# Interface substitutions in a three-helix minibinder against a Thermoproteaceae monooxygenase

## The target surface and the starting design

The binder covers a face of the target built mainly from neighbouring β-strands, bordered by loops and the start of a helix. Its centre is largely nonpolar, while its edges carry charged and aromatic side chains. The target is a monooxygenase from Thermoproteaceae, and the binder is a 68-residue minibinder. All structures and outcomes here are computed: they express how good the interface is predicted to be, and no experiment supports them.

Target sequence: MVGYTVIGAGIAGLVLAQELKRLGASVEVIEYRERVGGIHALQPELAGLAEAASAELGVKLGASAVRVGDEIYAVGRDWHEKLGSSAVAATGFRAATLPELGIYGDRPAGVYVHQAVMDMMLYGLLPGRRVVVYGDNPYAAILSAELLRRGCEVKLVIAGDADASLGGLDVIRGSIKYVKGRDRVRGVLVNGEWVAADSLVVSFFKPFNPFPELRGVGQAVIDTYDSSVVMESSRILARELAAGGGGEAIEIDSDVPIYPGSKVSRDSRRIIVLIRSGVLFINDKEYVVRNGPAVVELPDVERAVIRGGPP

Starting design: MSEEDEFYQEKQEELALLMIKYAETKDPEDLKDILEFIKEHPYGHPLFEPAYRVAASILNEAIEKLKK

On the target, strand residues V66, V68, Y73 and V75 form the nonpolar centre, with H80 beside them. Loop residues Y32, R33, E34, G76, R77, D78 and W79 lie around it, as does D119 at a helix. F208 and P210 form a separate nonpolar patch near R94.

Two binder helices do most of the work. In helix 1, Q12, E13, A16, L17, M19, I20, A23 and E24 run along the strands. In helix 3, P50, R53, V54, S57, I58 and E61 face the loops and D119. The loop before helix 3 places P46 and L47 on the F208 patch. The starting design is the first reference.

## Round 1: A23L/A51L/V54R

A23 packs against D78 and W79 of the target, A51 lies at the margin of S64 and V66, and V54 sits against A63, S64 and G76. The substitutions put larger side chains at all three positions.

Predicted binding is greatly reduced, and the reference stays. The model finds no reliable placement for the variant, so no new contacts can be read. A likely reason is size: arginine is much bulkier than valine, and V54 sits among small target residues.

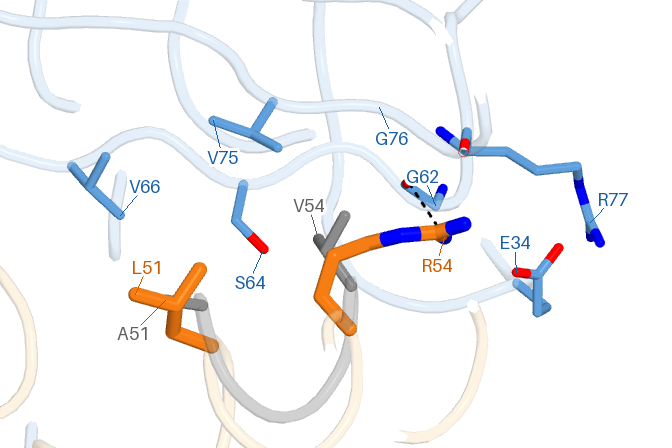
Close-up of V54R and A51L, with the old side chains in gray, the new ones in orange and target residues including S64, V66 and G76 in blue. The close-ups each come from a single predicted structure, whose polar contacts are dashed; some don't hold up in repeat predictions, and the text doesn't count them.

## Round 2: E24T/P50Y/R53M

E24 hydrogen-bonds to H80 on the target. P50 packs on Y32, and R53 touches Y32 while forming a salt bridge with D119, despite the like charge of nearby R33.

The variant ranks far lower than the reference, which is kept. Its pose is not dependable. R53M may contribute, since methionine offers D119 neither a charge nor a hydrogen bond, but the three substitutions cannot be separated.

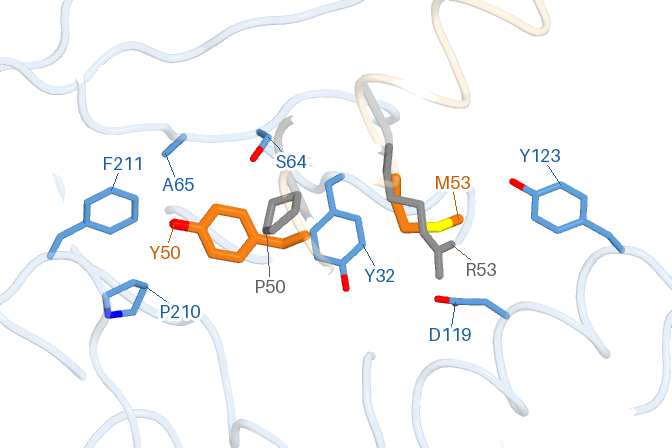
Close-up of P50Y and R53M near target residues Y32, S64 and D119.

## Round 3: A23N/S57Y/E61D

In the reference, A23 makes only packing contacts with D78 and W79. S57 hydrogen-bonds to R77 of the target, and E61 packs on the same arginine.

Predicted binding is improved, and the variant becomes the new reference. The N23 side chain hydrogen-bonds to the backbone of G76 and W79 and still packs on D78 and W79. Y57 hydrogen-bonds to the backbone of Y32 and packs on E34, G62 and R77, while D61 forms a salt bridge with R77. The added polar and packing contacts plausibly account for the gain, though the round does not show which substitution matters most.

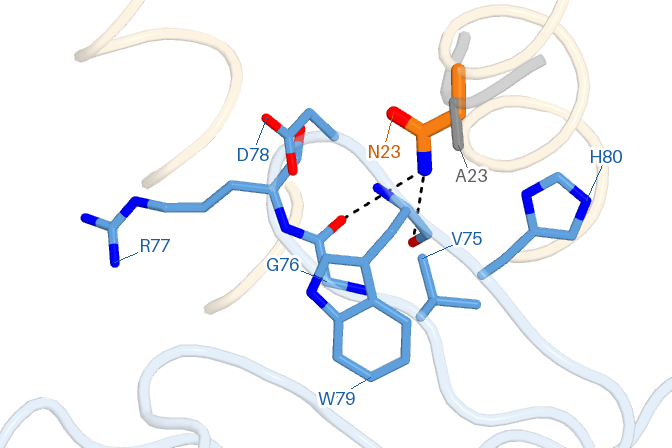
Close-up of A23N near target residues G76, D78 and W79.

## Round 4: N23F/P50A/Y57F

This round replaces N23 and Y57, both of which hydrogen-bond to target backbone, along with P50, which packs on Y32.

Predicted affinity decreases sharply, and the reference is unchanged. No trustworthy pose emerges. Phenylalanine has no side-chain group that can hydrogen-bond in the ordinary way, so the bonds made by N23 and Y57 would be lost; that is a probable factor.

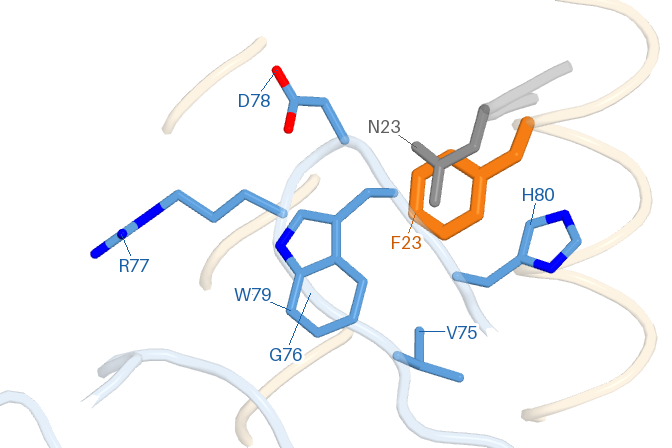
Close-up of N23F near target residues G76, D78 and W79.

## Round 5: E13I/P50L/R53K

E13 packs on V68 and hydrogen-bonds to the backbone of G69 on the target. P50 again rests on Y32, and R53 pairs with D119.

The variant ranks far below the reference and is not carried forward. Its predicted placement is unreliable. R53K keeps the positive charge, so charge loss at that position cannot be the explanation. E13I does remove a polar side chain that bonds to G69, which may be part of the cause.

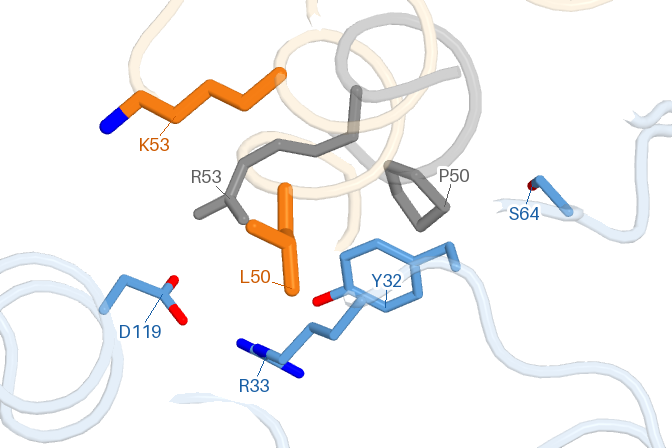
Close-up of R53K and P50L, laid onto the earlier design's pose, near target residues Y32, R33 and D119.

## Round 6: E40K/L47Y/V54T

E40, in helix 2, has no steady contact with the target. L47 packs on F208 and P210, and V54 packs on A63, S64, V75 and G76.

Predicted binding is improved, and this variant becomes the reference. K40 still makes no steady contact, and Y47 keeps the same two partners. T54 now hydrogen-bonds to S64 and to the backbone of G62 and S64, while packing on V75 and G76. These new bonds are the clearest visible change, so the threonine hydroxyl is a reasonable, but not isolated, source of the gain.

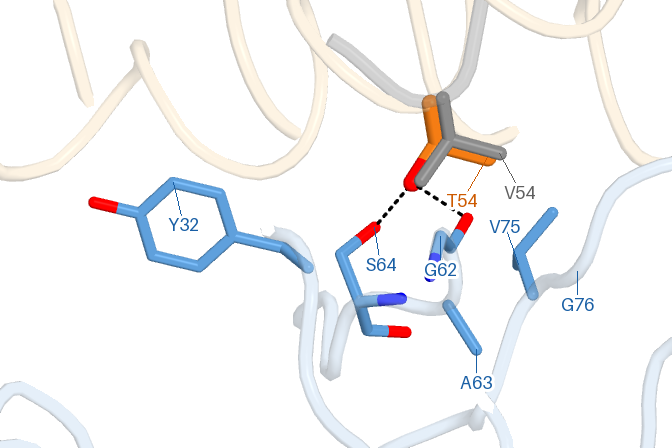
Close-up of V54T near target residues G62, S64, V75 and G76.

## Round 7: Q9N/N23K/T54S

Q9 lies at the edge of the interface near R67 of the target. N23 bonds to the backbone of G76 and W79, and T54 bonds around G62 and S64.

Predicted affinity falls a long way, and the reference holds. The model gives no confident arrangement to inspect. Lysine is longer than asparagine and carries a charge, so it may fit poorly at position 23.

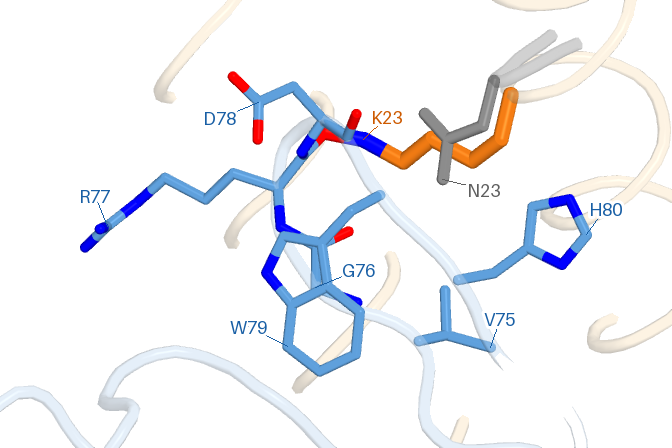
Close-up of N23K near target residues G76, D78 and W79.

## Round 8: E24D/E49L/I58F

E24 hydrogen-bonds to H80, E49 lies near D119 with the same charge, and I58 packs on R77 of the target.

Predicted binding is reduced, and the reference remains. D24 only grazes H80, L49 lies at the margin of Y32, and F58 packs on G76 and R77. N23 gains a bond to the backbone of D78, but T54 loses its backbone bonds to G62 and S64. Aspartate is shorter than glutamate, which would explain the weakened H80 contact.

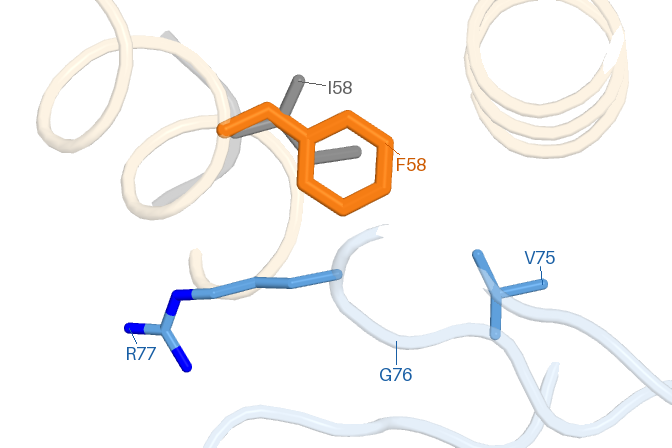
Close-up of I58F near target residues V75, G76 and R77.

## Round 9: E13Q/L17V/R53Y

E13 bonds to the backbone of G69, L17 packs on V68, and R53 contacts Y32 and pairs with D119.

Predicted binding is essentially unchanged, and the existing reference is retained. Q13 reproduces the contacts of E13, while V17 has only a slight contact with V68. Y53 packs on Y32, R33 and D119 and hydrogen-bonds to D119; E49 now forms a salt bridge with R33. These polar contacts may offset the loss of the R53 salt bridge.

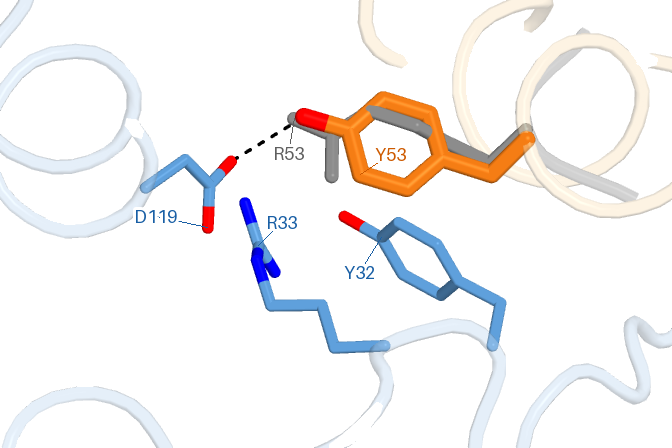
Close-up of R53Y near target residues Y32, R33 and D119.

## Round 10: A16P/E49Q/I58S

A16 sits within helix 1 and packs on V66 of the target. E49 is near D119, and I58 packs on R77.

The variant ranks far lower, leaving the reference in place. No dependable pose is available. Proline commonly disrupts a helix when placed inside one, making A16P a likely contributor.

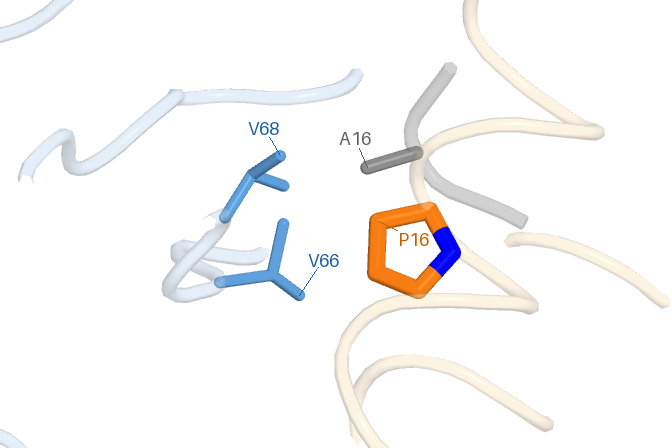
Close-up of A16P near target residues V66 and V68.

## Round 11: Q9V/E13L/P46D

Q9 is marginal near R67, E13 packs on V68 and bonds to the backbone of G69, and P46 packs on R94 and F208 of the target.

Predicted affinity drops heavily, and the reference is not replaced. V9 makes no steady contact, and D46 keeps both of its partners. L13 still packs on V68 but loses the bond to G69, as expected for a nonpolar side chain, and L17 no longer packs on V68.

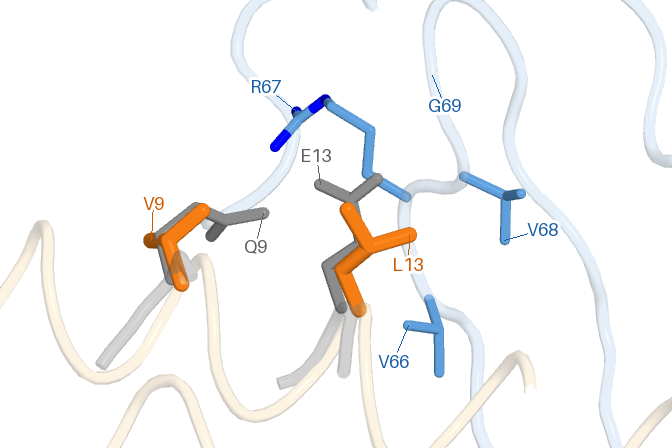
Close-up of E13L and Q9V near target residues R67, V68 and G69.

## Round 12: A16M/A51M/I58Y

A16 packs on V66, A51 lies at the edge of S64 and V66, and I58 packs on R77 of the target.

Predicted binding is far weaker, and the reference stands. The variant's placement is too uncertain to interpret. Methionine is much larger than alanine, so crowding at positions 16 and 51 is one possible reason.

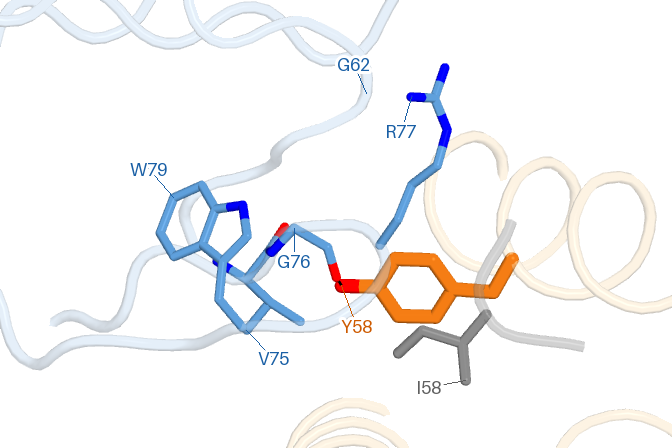
Close-up of I58Y near target residues G76, R77 and W79.

## Round 13: E13H/N23L/R53D

E13 bonds to the backbone of G69, N23 to that of G76 and W79, and R53 pairs with D119 of the target.

The variant ranks far below the reference and is set aside. H13 keeps the contacts of E13. L23 packs on D78 and H80 but loses the backbone bonds, and D53 retains only its packing on Y32. The negative charge of D53 would be unfavourable near D119, a plausible part of the loss.

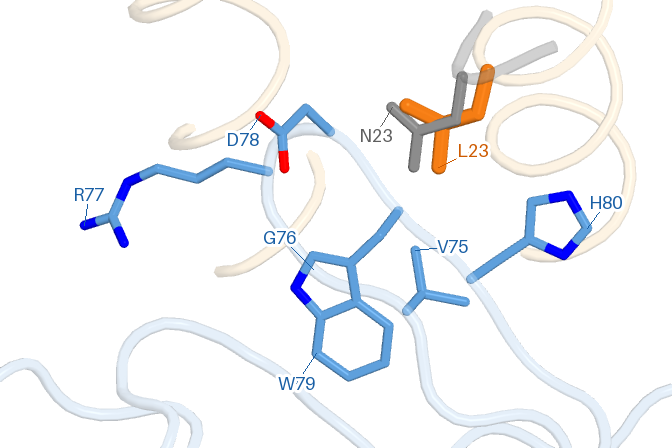
Close-up of N23L near target residues G76, D78, W79 and H80.

## Round 14: A16V/Y47W/Y57K

A16 packs on V66, Y47 on F208 and P210, and Y57 on E34, G62 and R77, with a bond to the backbone of Y32 on the target.

Predicted binding is greatly reduced, so the reference carries on. There is no reliable pose. Lysine lacks both the ring and the hydroxyl of Y57, which may matter here.

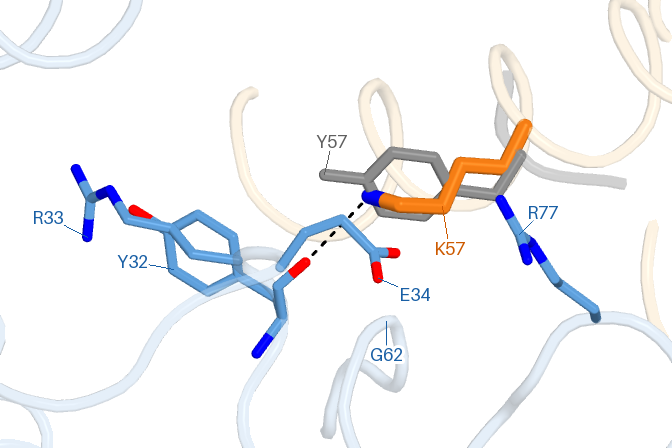
Close-up of Y57K near target residues Y32, E34, G62 and R77.

## Round 15: A16F/K26R/Y57R

A16 packs on V66, K26 has a slight contact with D78, and Y57 packs on the target's loops and bonds to the backbone of Y32.

Predicted affinity again decreases strongly, and the reference is kept. F16 reaches V66, V68, Y73, V75 and H80; R26 bonds to the backbone of R77; and R57 forms a salt bridge with E34. Meanwhile Q12 loses its bond to R67, L17 its packing on V68 and I20 its packing on Y73. The bulk of F16 may displace these neighbours, so more contacts at one position need not mean a better interface.

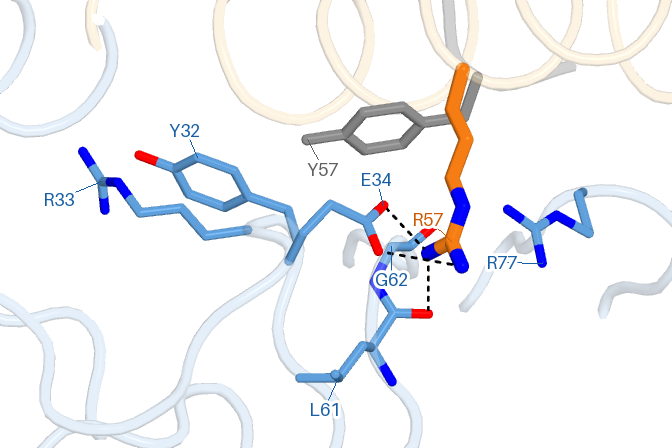
Close-up of Y57R near target residues Y32, E34, L61 and R77.

## Round 16: E13H/E49M/R53N

E13 packs on V68 and bonds to the backbone of G69, E49 lies near D119, and R53 pairs with D119 of the target.

The variant ranks far lower, and the reference persists. H13 again preserves the contacts of E13, M49 is marginal to Y32 and R33, and N53 packs only on Y32. The missing salt bridge to D119 is a likely factor, since asparagine carries no charge.

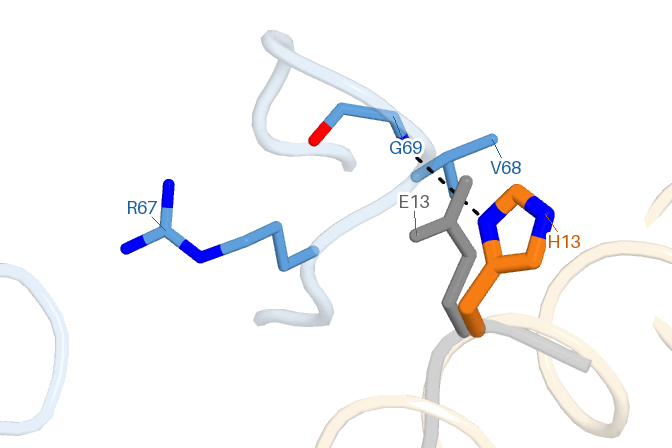
Close-up of E13H near target residues R67, V68 and G69.

## Round 17: Q12E/Y47F/I63L

Q12 packs on V66 and R67 and bonds to the backbone of R67. Y47 packs on F208 and P210, and I63 has no steady target contact.

Predicted binding is reduced, and the reference does not change. E12 keeps the backbone bond but no longer packs on R67; F47 keeps both partners, and L63 remains without a steady contact. These small differences do not clearly explain the result.

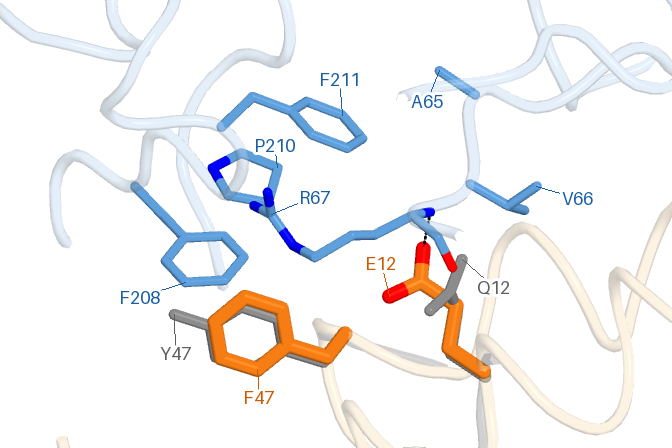
Close-up of Q12E and Y47F near target residues V66, R67, F208 and P210.

## The final design

The best design is the variant from round 6. It differs from the start by A23N/E40K/L47Y/V54T/S57Y/E61D, and it is predicted to bind better than the starting design.

Final design: MSEEDEFYQEKQEELALLMIKYNETKDPEDLKDILEFIKKHPYGHPYFEPAYRTAAYILNDAIEKLKK

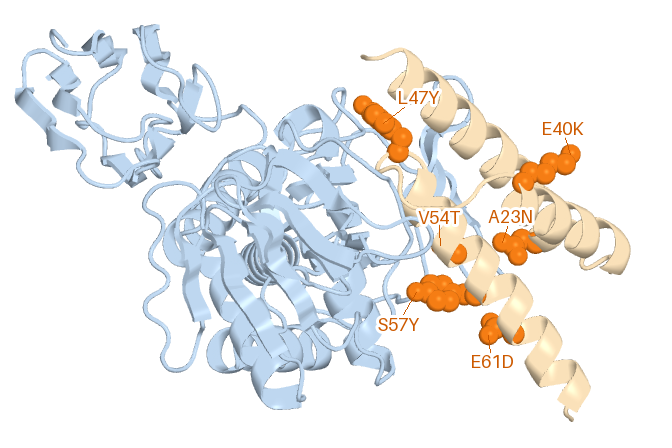
The whole final complex, with the target in pale blue, the binder in pale orange and the side chains that differ from the start shown as orange spheres.

## What this target wants from a binder

The predictions favor a close-fitting helix over the strands. Position 16 is best left as alanine: proline, methionine, valine and phenylalanine all appear in variants that rank far lower, though always alongside other substitutions. L17 and I20 supply nonpolar packing nearby. At position 13, glutamate suits the site and glutamine appears tolerated; histidine keeps the same contacts yet occurs only in poor combinations, so contacts alone do not settle the matter.

At the loops, the predictions favor side chains that combine fit with hydrogen bonding. Asparagine at 23, threonine at 54 and tyrosine at 57 all fill this role. Leucine, phenylalanine and lysine at 23, arginine and serine at 54, and phenylalanine, lysine and arginine at 57 accompany large predicted losses. E24 suits H80, and D61 can pair with R77.

Facing D119, arginine at 53 is favored and tyrosine is a possible alternative; methionine, lysine, aspartate and asparagine all occur in much poorer variants. P50 and I58 are also best kept, as no replacement tried there comes with a gain. On the F208 patch, P46 and Y47 are the favored pair.

The main things to avoid are bulk at the tight helix positions, the loss of side chains that bond to the target's backbone, and negative charge at position 53 beside D119. Because every round combines substitutions, these remain predicted tendencies rather than proven effects of single residues.